Client: The target is a bacterial cupin type-2 domain-containing protein, with this sequence: MGSLLTDIPSTLPSEIFQDLVKTDNVRIERIISKGHSTSDSDWYDQTEHEWVLVVKGQAKILFEDGMKELHLKEGDYVNISARQRHKVSWTHPTEETIWLAVFYS

The starting nanobody, numbered sequentially along its chain, is: QVQLVESGGGLVQAGGSLRLSCAASGSISDFNYMGWYRQAPGKQRELVAVIFNNGQTSYADSVEGRSTISSDNAKNTVYLQLSSLKPEDTAVYYCNANKFIGRHRYDRENYWGQGTQVTVSS

Predicted starting complex, target first:
């Protein structure tokens, strides 16, 4: 048994990525952010599908297609198809954002 | 492929101390961060402490004040000093390293050691 809400680091100069499940077809991670964002010139172009939930905190994901920005709050999720170019444009600067990310093929 | 080898675990009385070591096969200055996780029987692996490549450290609430993480870049080794040990600290302790393999947030790899057992008797 585990919890996504416990053992949160006291300082976060960068994001922390913790493998929870890793199999050939599915990878599940806890990601912890606090004010981190993707640089202006970088776009993610990943080969896996990603379903991601904000368990706590707040974040924004910017999609290159149409420059569509989603604001995700606690309980919100989105599925990002493989090769759908996106970035994390903002995470809350003064509270931790806890993500549950599911990468699948 | 990065290899991580833990050492320093063992049996210790409650209130005691141990120093865990993690030797890496490559330069630890190349990692985003290194850290320690632990796994007690029937539980998920949980974060204990992290040292980032800028030298900053961070600790999980359960061990704050009772642990110190440090590195020796010349020896490619990260240490976890555990003090004031309690029976609930009994677990296998795993060394972890995170390395960016590209410029993007998700272009990264996590490496794990085989673990070292820490047993705290009451």
């Amino acid at each position: 048994m585990g919890s996504l809400l416990t053992d949160i680091p006291s300082t976060l100069p960068s994001e922390i990525f913790q493998d929870l499940v890793k199999t050939d077809n599915v990878r599940i991670e806890r990601i912890i952010s606090k004010g981190h964002s993707t640089s202006d010139s970088d776009w993610y172009d990943q080969t896996e599908h990603e379903w991601v939930l904000v368990v706590k905190g707040q974040a924004k994901i910017l999609f290159e297609d149409g420059m569509k920005e989603l604001h995700l709050k606690e309980g919100d999720y989105v599925n990002i198809s493989a090769r759908q170019r996106h970035k994390v444009s903002w995470t809350h600067p003064t509270e931790e954002t806890i993500w549950l990310a599911v990468f699948y093929s | 492929q990065v290899q991580l080898v833990e050492s320093g675990g063992g049996l210790v009385q409650a209130g005691g101390s141990l120093r865990l070591s993690c030797a890496a096969s490559g330069s630890i200055s190349d990692f985003n961060y290194m850290g320690w996780y632990r796994q007690a029987p029937g539980k998920q692996r949980e974060l204990v402490a992290v040292i980032f490549n800028n030298g900053q450290t961070s600790y999980a609430d359960s061990v704050e004040g009772r642990s110190t993480i440090s590195s020796d870049n010349a020896k490619n080794t990260v240490y976890l000093q555990l003090s004031s040990l309690k029976p609930e600290d009994t677990a296998v302790y795993y060394c972890n390293a995170n390395k960016f393999i590209g410029r993007h947030r998700y272009d990264r790899e996590n490496y794990w050691g085989q673990g070292t057992q820490v047993t705290v008797s009451s």

Consultant: All the structures and binding effects we discuss are inferred by computation, not observed in experiments.

Client: What happens with Y33E in the binder's CDR1 and Y106G in its CDR3?

Consultant: The design comes out ahead in the prediction and becomes the current lead. E33 keeps the hydrogen bond to the backbone of the target's F17 but gives up tyrosine's packing on I16. Y106 lay against the target's I31, Y44 and F103 and hydrogen-bonded to E50, whereas G106 bonds through its backbone to R27. Glycine may let the loop settle differently, though neither substitution can be credited alone.

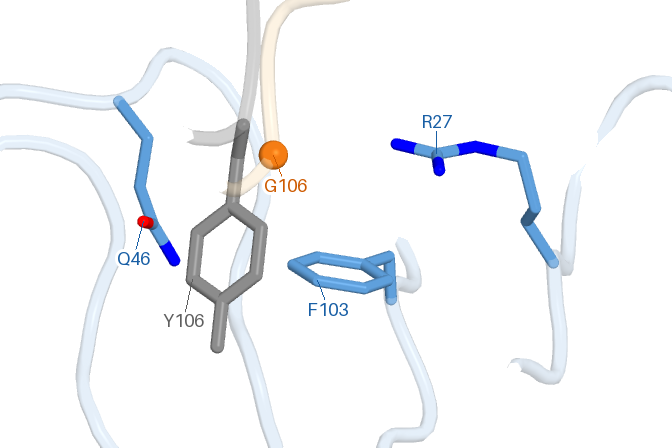
Y106G is shown near the target's R27, Q46 and F103, with the old binder laid onto the new pose, the old side chain gray, the new residue orange and target residues blue. Dashes in these pictures mark polar contacts in a single prediction; the text follows the consensus of the predictions, so the two can differ.

Client: What about reversing the first substitution with E33Y and adding H104N in CDR3?

Consultant: Together they are predicted to be helpful, and the current lead now carries Y33, N104 and G106. Y33 again rests on the target's I16 while bonding to the F17 backbone. H104 packed only on the target's Y44, but N104 also reaches D45 and Q46 and hydrogen-bonds to the D45 backbone. Both the restored ring and the compact amide could contribute.

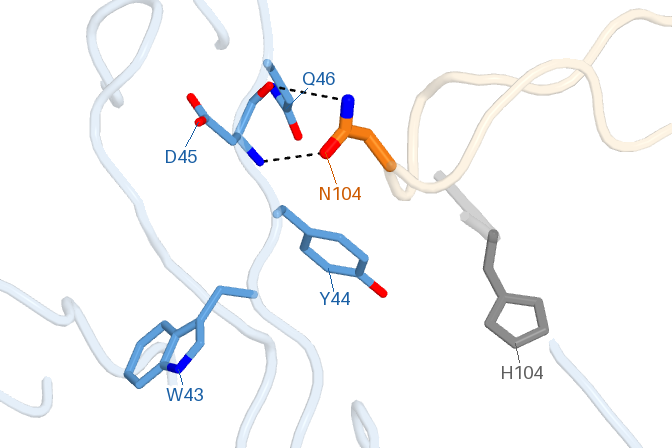
H104N is shown beside the target's W43, Y44, D45 and Q46, with the old binder laid onto the new pose.

Client: How do N32D in CDR1 and F52S in CDR2 fare?

Consultant: They come out far behind the current lead in the prediction. Binder position 32 has no stable contact before or after. F52 covers the target's P13, S14 and I16, while the small, polar serine reaches only P13. Lost hydrophobic packing is a plausible cause, although the new charge at 32 could matter too.

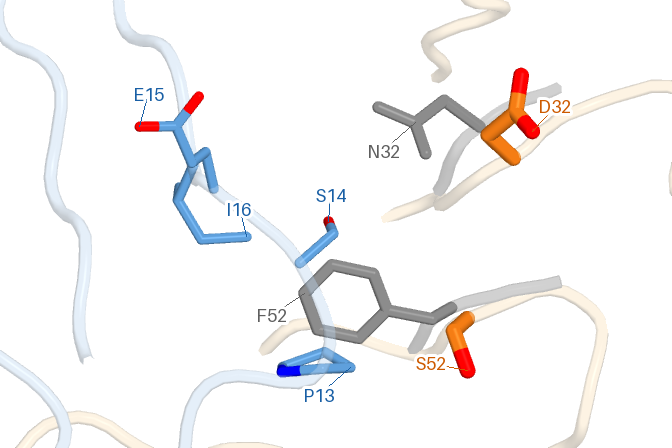
F52S and N32D are shown with the target's P13, S14, E15 and I16.

Client: And R105E with R108V, both in CDR3?

Consultant: That pair is predicted to be very harmful. R105 forms a salt bridge with the target's E15 and packs among F17, I31, Y44, V88 and W99. Glutamate is shorter and shares the charge of E15, and it merely grazes Y44, D45 and Q46. V108 still packs on the target's F17 as R108 did, so I suspect position 105 more.

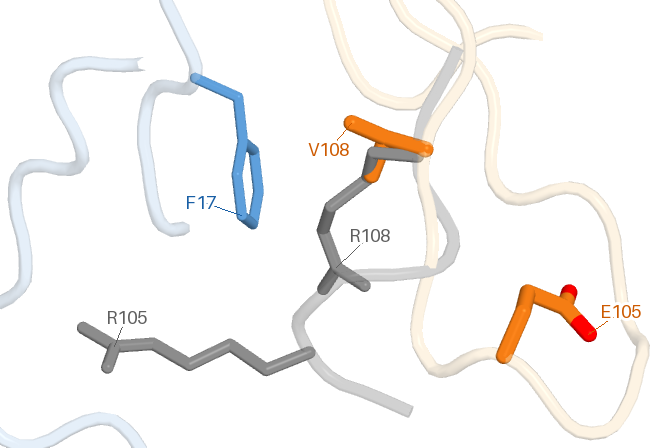
R105E and R108V are shown with the target's F17, with the old binder laid onto the new pose.

Client: Suppose we introduce N32K in CDR1 and S58R in CDR2?

Consultant: The prediction puts this design far behind. In the current lead, N32 has no lasting contact and S58 hydrogen-bonds to the backbone of the target's T11. Arginine may be too large there, but the variant cannot be placed reliably on the target, so its contacts offer no explanation.

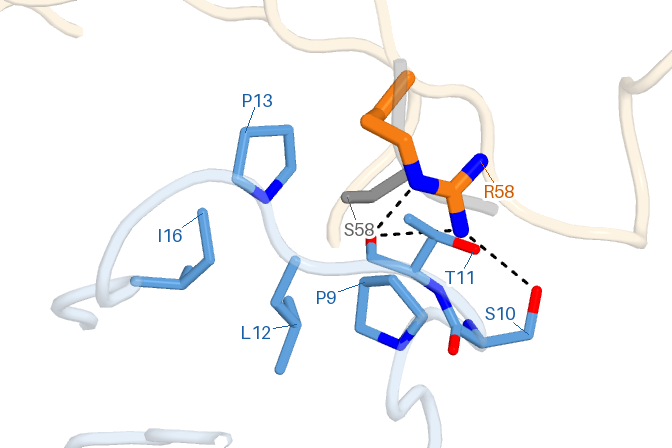
S58R is shown near the target's P9, S10, T11, L12, P13 and I16.

Client: What do F52Y in CDR2 and E109D in CDR3 do?

Consultant: They are predicted to be harmful. Y52 keeps the packing on the target's P13 and S14 and adds a hydrogen bond to the S14 backbone, but it loses I16. E109 formed a salt bridge with the target's K22, which the shorter aspartate hardly reaches. Either loss might outweigh the new bond.

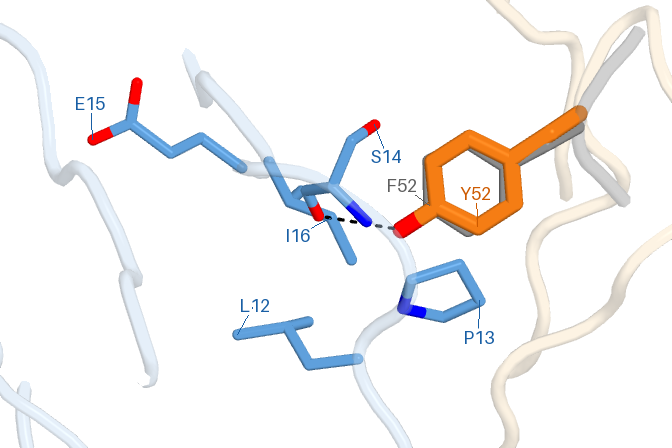
F52Y is shown beside the target's L12, P13, S14, E15 and I16.

Client: How about V50R in CDR2 with G106D in CDR3?

Consultant: This design falls far behind in the prediction. V50 packed on the target's I16, and the G106 backbone bonded to R27. Arginine brings bulk and charge to a hydrophobic contact, and aspartate restricts a flexible part of the loop. Those are only possible reasons, since no dependable pose emerges.

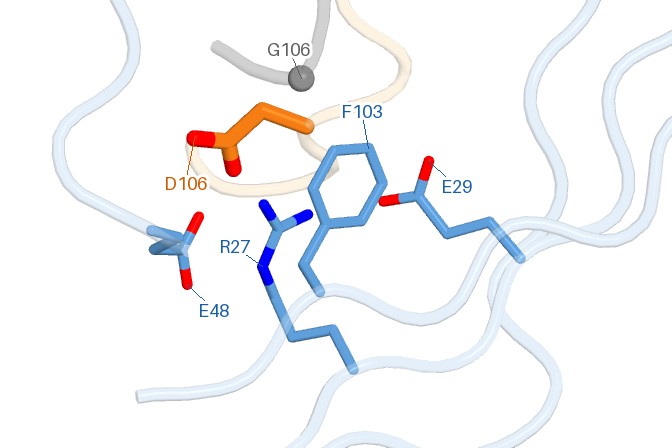
G106D is shown near the target's R27, E29, E48 and F103, with the variant laid onto the earlier design's pose.

Client: What does F31L in CDR1 do by itself?

Consultant: It comes out ahead in the prediction, so L31 joins Y33, N104 and G106 in the current lead. Neither phenylalanine nor leucine makes steady contact with the target, and the binder's R45 even loses a backbone hydrogen bond to the target's Q18. The contacts do not explain the gain, which might arise within the binder's own loop.

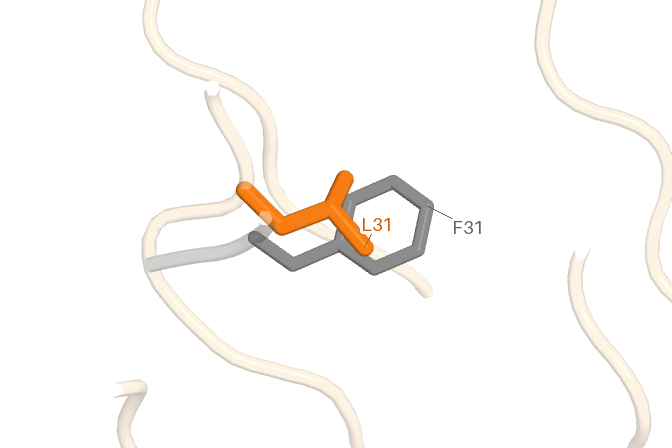
F31L is shown with no target residue close enough to be drawn.

Client: And F52A alone, in CDR2?

Consultant: A very harmful substitution, according to the prediction. Alanine retains the target's P13 but loses S14 and I16, as serine did, and some framework packing on D7 and Q18 goes too. With nothing else substituted, this is good evidence that the large hydrophobic ring supports the modelled interface.

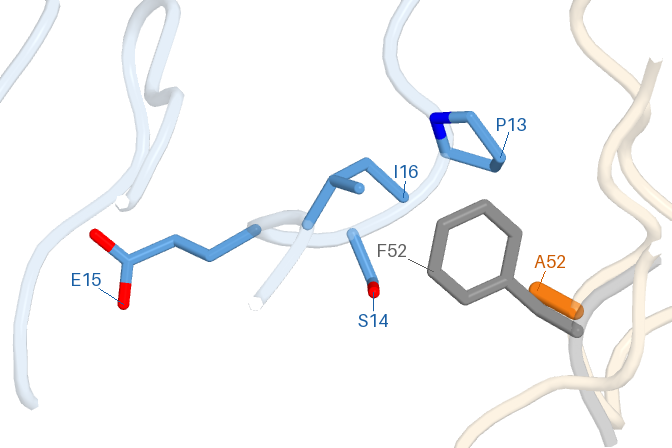
F52A is shown with the target's P13, S14, E15 and I16.

Client: What if S58 in CDR2 is replaced, as S58F?

Consultant: The design comes out far behind in the prediction. Serine's hydrogen bond to the target's T11 backbone gives way to phenylalanine packing on D7, I8 and P9. The binder's E46 and L47 lose contacts with the target's D7, while its D61 ends up near that like charge. The ring seems to disturb how this stretch of the target lies against the binder.

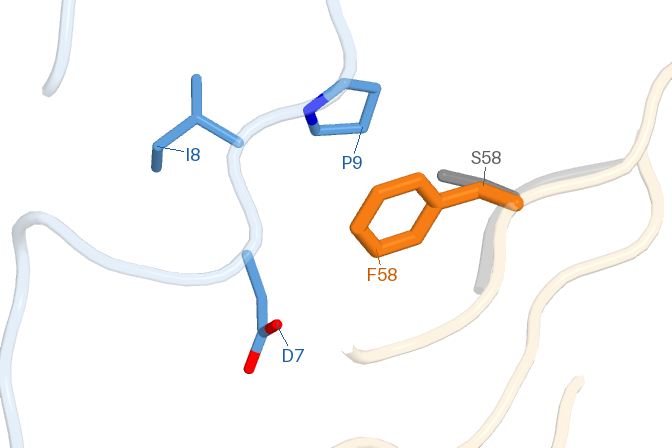
S58F is shown beside the target's D7, I8 and P9, with the old binder laid onto the new pose.

Client: Where do Y33T in CDR1 and R103F in CDR3 land?

Consultant: Far behind the current lead in the prediction. T33 makes no stable contact, losing both the packing on the target's I16 and the bond to the F17 backbone. R103 only brushed the target's Y44, and F103 does little more at W43 and Y44. Threonine's short reach is the likelier cause, though the pairing leaves that open.

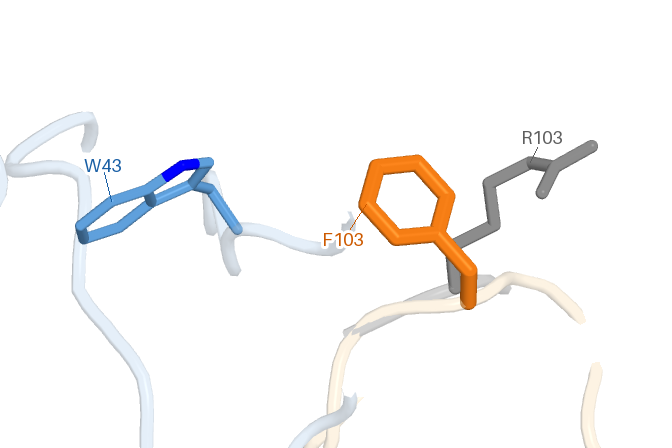
R103F is shown near the target's W43.

Client: What about Y59N in CDR2 together with R105Y in CDR3?

Consultant: The combination is predicted to be very harmful. N59 gains backbone hydrogen bonds with the target's S10, which Y59 scarcely touched. Y105, however, packs only on the target's D42 and Y44, losing the E15 salt bridge and most of arginine's hydrophobic surroundings. A rigid, neutral ring appears to be a poor replacement for a long, charged chain here.

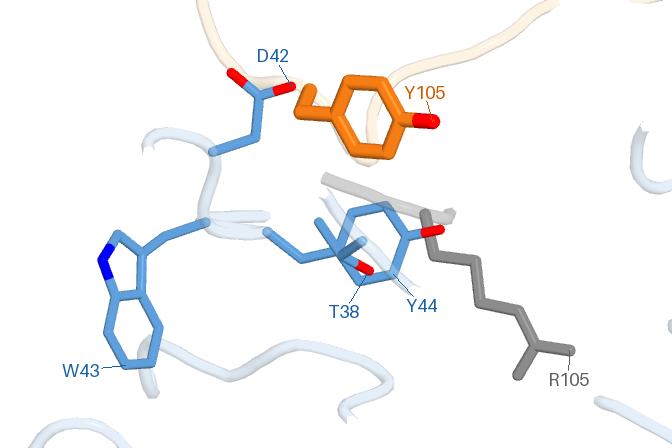
R105Y is shown with the target's T38, D42, W43 and Y44, with the old binder laid onto the new pose.

Client: And Y59V in CDR2, with nothing else?

Consultant: It is predicted to be harmless, finishing about level, and the current lead keeps Y59. Both residues only skim the target's P9 and S10, so this side chain probably contributes little. Framework contacts shift away from the target's D7 toward M1 and Q18 with no evident net effect.

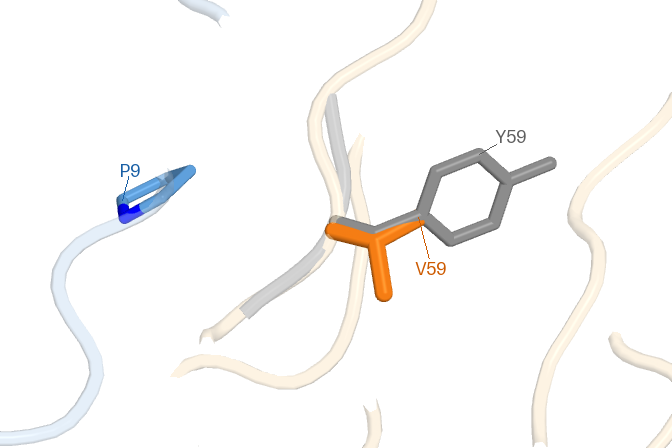
Y59V is shown near the target's P9.

Client: How do Y33L in CDR1 and R105K in CDR3 compare?

Consultant: They come out far behind in the prediction. L33 only grazes the target's E15 and F17, without tyrosine's I16 packing or hydrogen bond. K105 stays positive but pairs with the target's D42 instead of E15, keeping only Y44 from the earlier packing. Charge alone may not replace arginine's reach and flat guanidinium group, though both substitutions could share the blame.

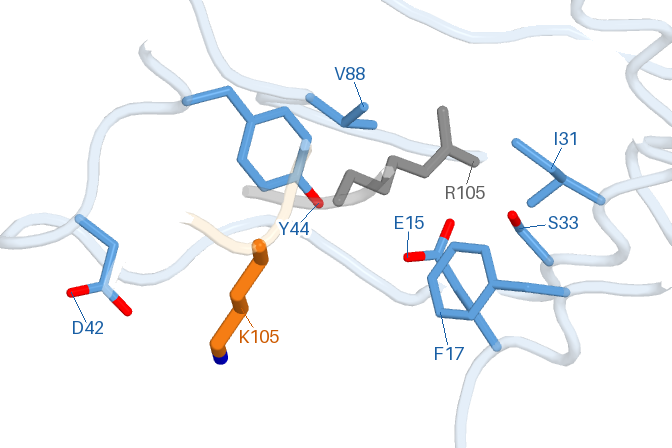
R105K is shown with the target's E15, F17, I31, S33, D42, Y44 and V88.

Client: What happens with N104I and N110S, both in CDR3?

Consultant: The prediction places them behind the current lead. Isoleucine hardly touches the target's D45, losing asparagine's packing and its bond to that backbone. S110 still hydrogen-bonds to the target's D19 but no longer packs on it or bonds to the F17 backbone. The binder's R105 also loses E15, F17 and I31, suggesting that one or both asparagines help position the loop.

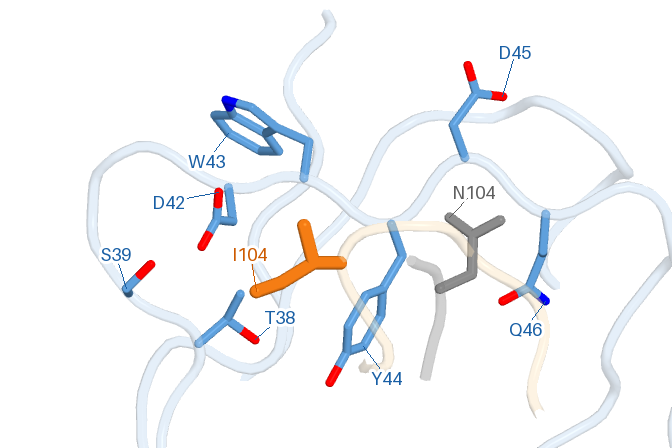
N104I is shown near the target's T38, S39, D42, W43, Y44, D45 and Q46.

Client: And F52W in CDR2 with N110S in CDR3?

Consultant: This pairing is predicted to be harmful. Tryptophan covers the target's P13, S14 and I16 as phenylalanine does, while S110 again keeps only its hydrogen bond to D19. That points toward position 110, but it does not clear the larger ring.

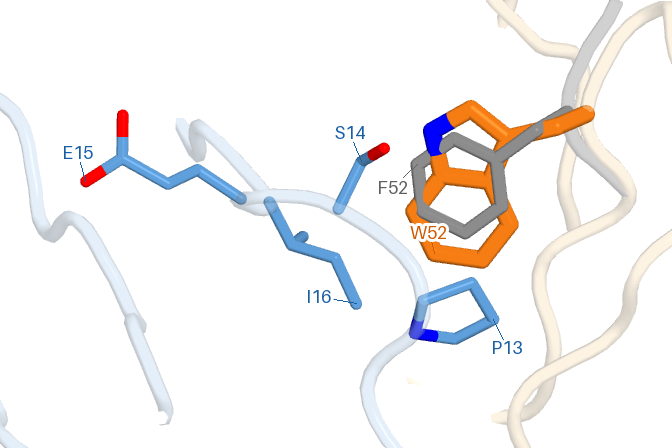
F52W is shown beside the target's P13, S14, E15 and I16.

Client: Which design is best overall?

Consultant: The one carrying F31L, H104N and Y106G comes out far ahead of the start in the prediction, with a confidently modelled interface. Its sequence is: QVQLVESGGGLVQAGGSLRLSCAASGSISDLNYMGWYRQAPGKQRELVAVIFNNGQTSYADSVEGRSTISSDNAKNTVYLQLSSLKPEDTAVYYCNANKFIGRNRGDRENYWGQGTQVTVSS

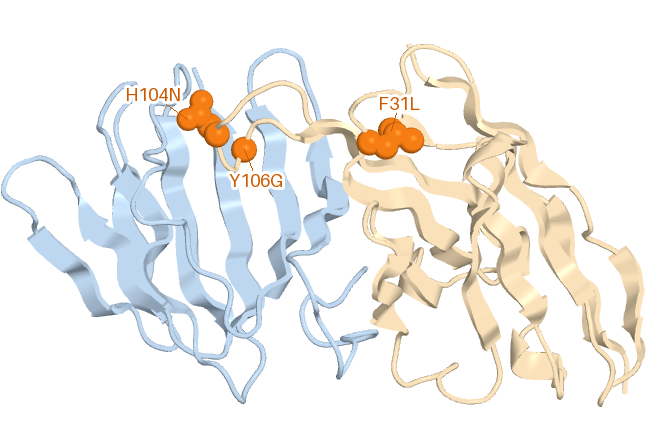
The whole final complex is shown with the target pale blue, the binder pale orange and the side chains that differ from the start as orange spheres.

Client: So what does this target want from a binder?

Consultant: The predictions favor hydrophobic cover over the target's P13 and I16, supplied by the binder's F52, V50 and Y33, with that tyrosine also bonding to the F17 backbone. They favor a small hydrogen-bonding residue at binder position 58, facing the target's T11. Single substitutions give the firmest evidence at 52 and 58.

In CDR3, they favor arginine at 105, pairing with the target's E15 amid hydrophobic residues. Around it, the preferred design has N104 and N110 bonding to the target's backbone, flexible G106 beside R27, and E109 long enough to reach K22, although that evidence comes from paired substitutions. Leucine at binder position 31 is favored for unclear reasons, and position 59 tolerates valine.

The predictions argue against small residues at 52, bulk at 58 and replacing R105, even with lysine. They also caution against giving up these contacts for a new hydrogen bond elsewhere.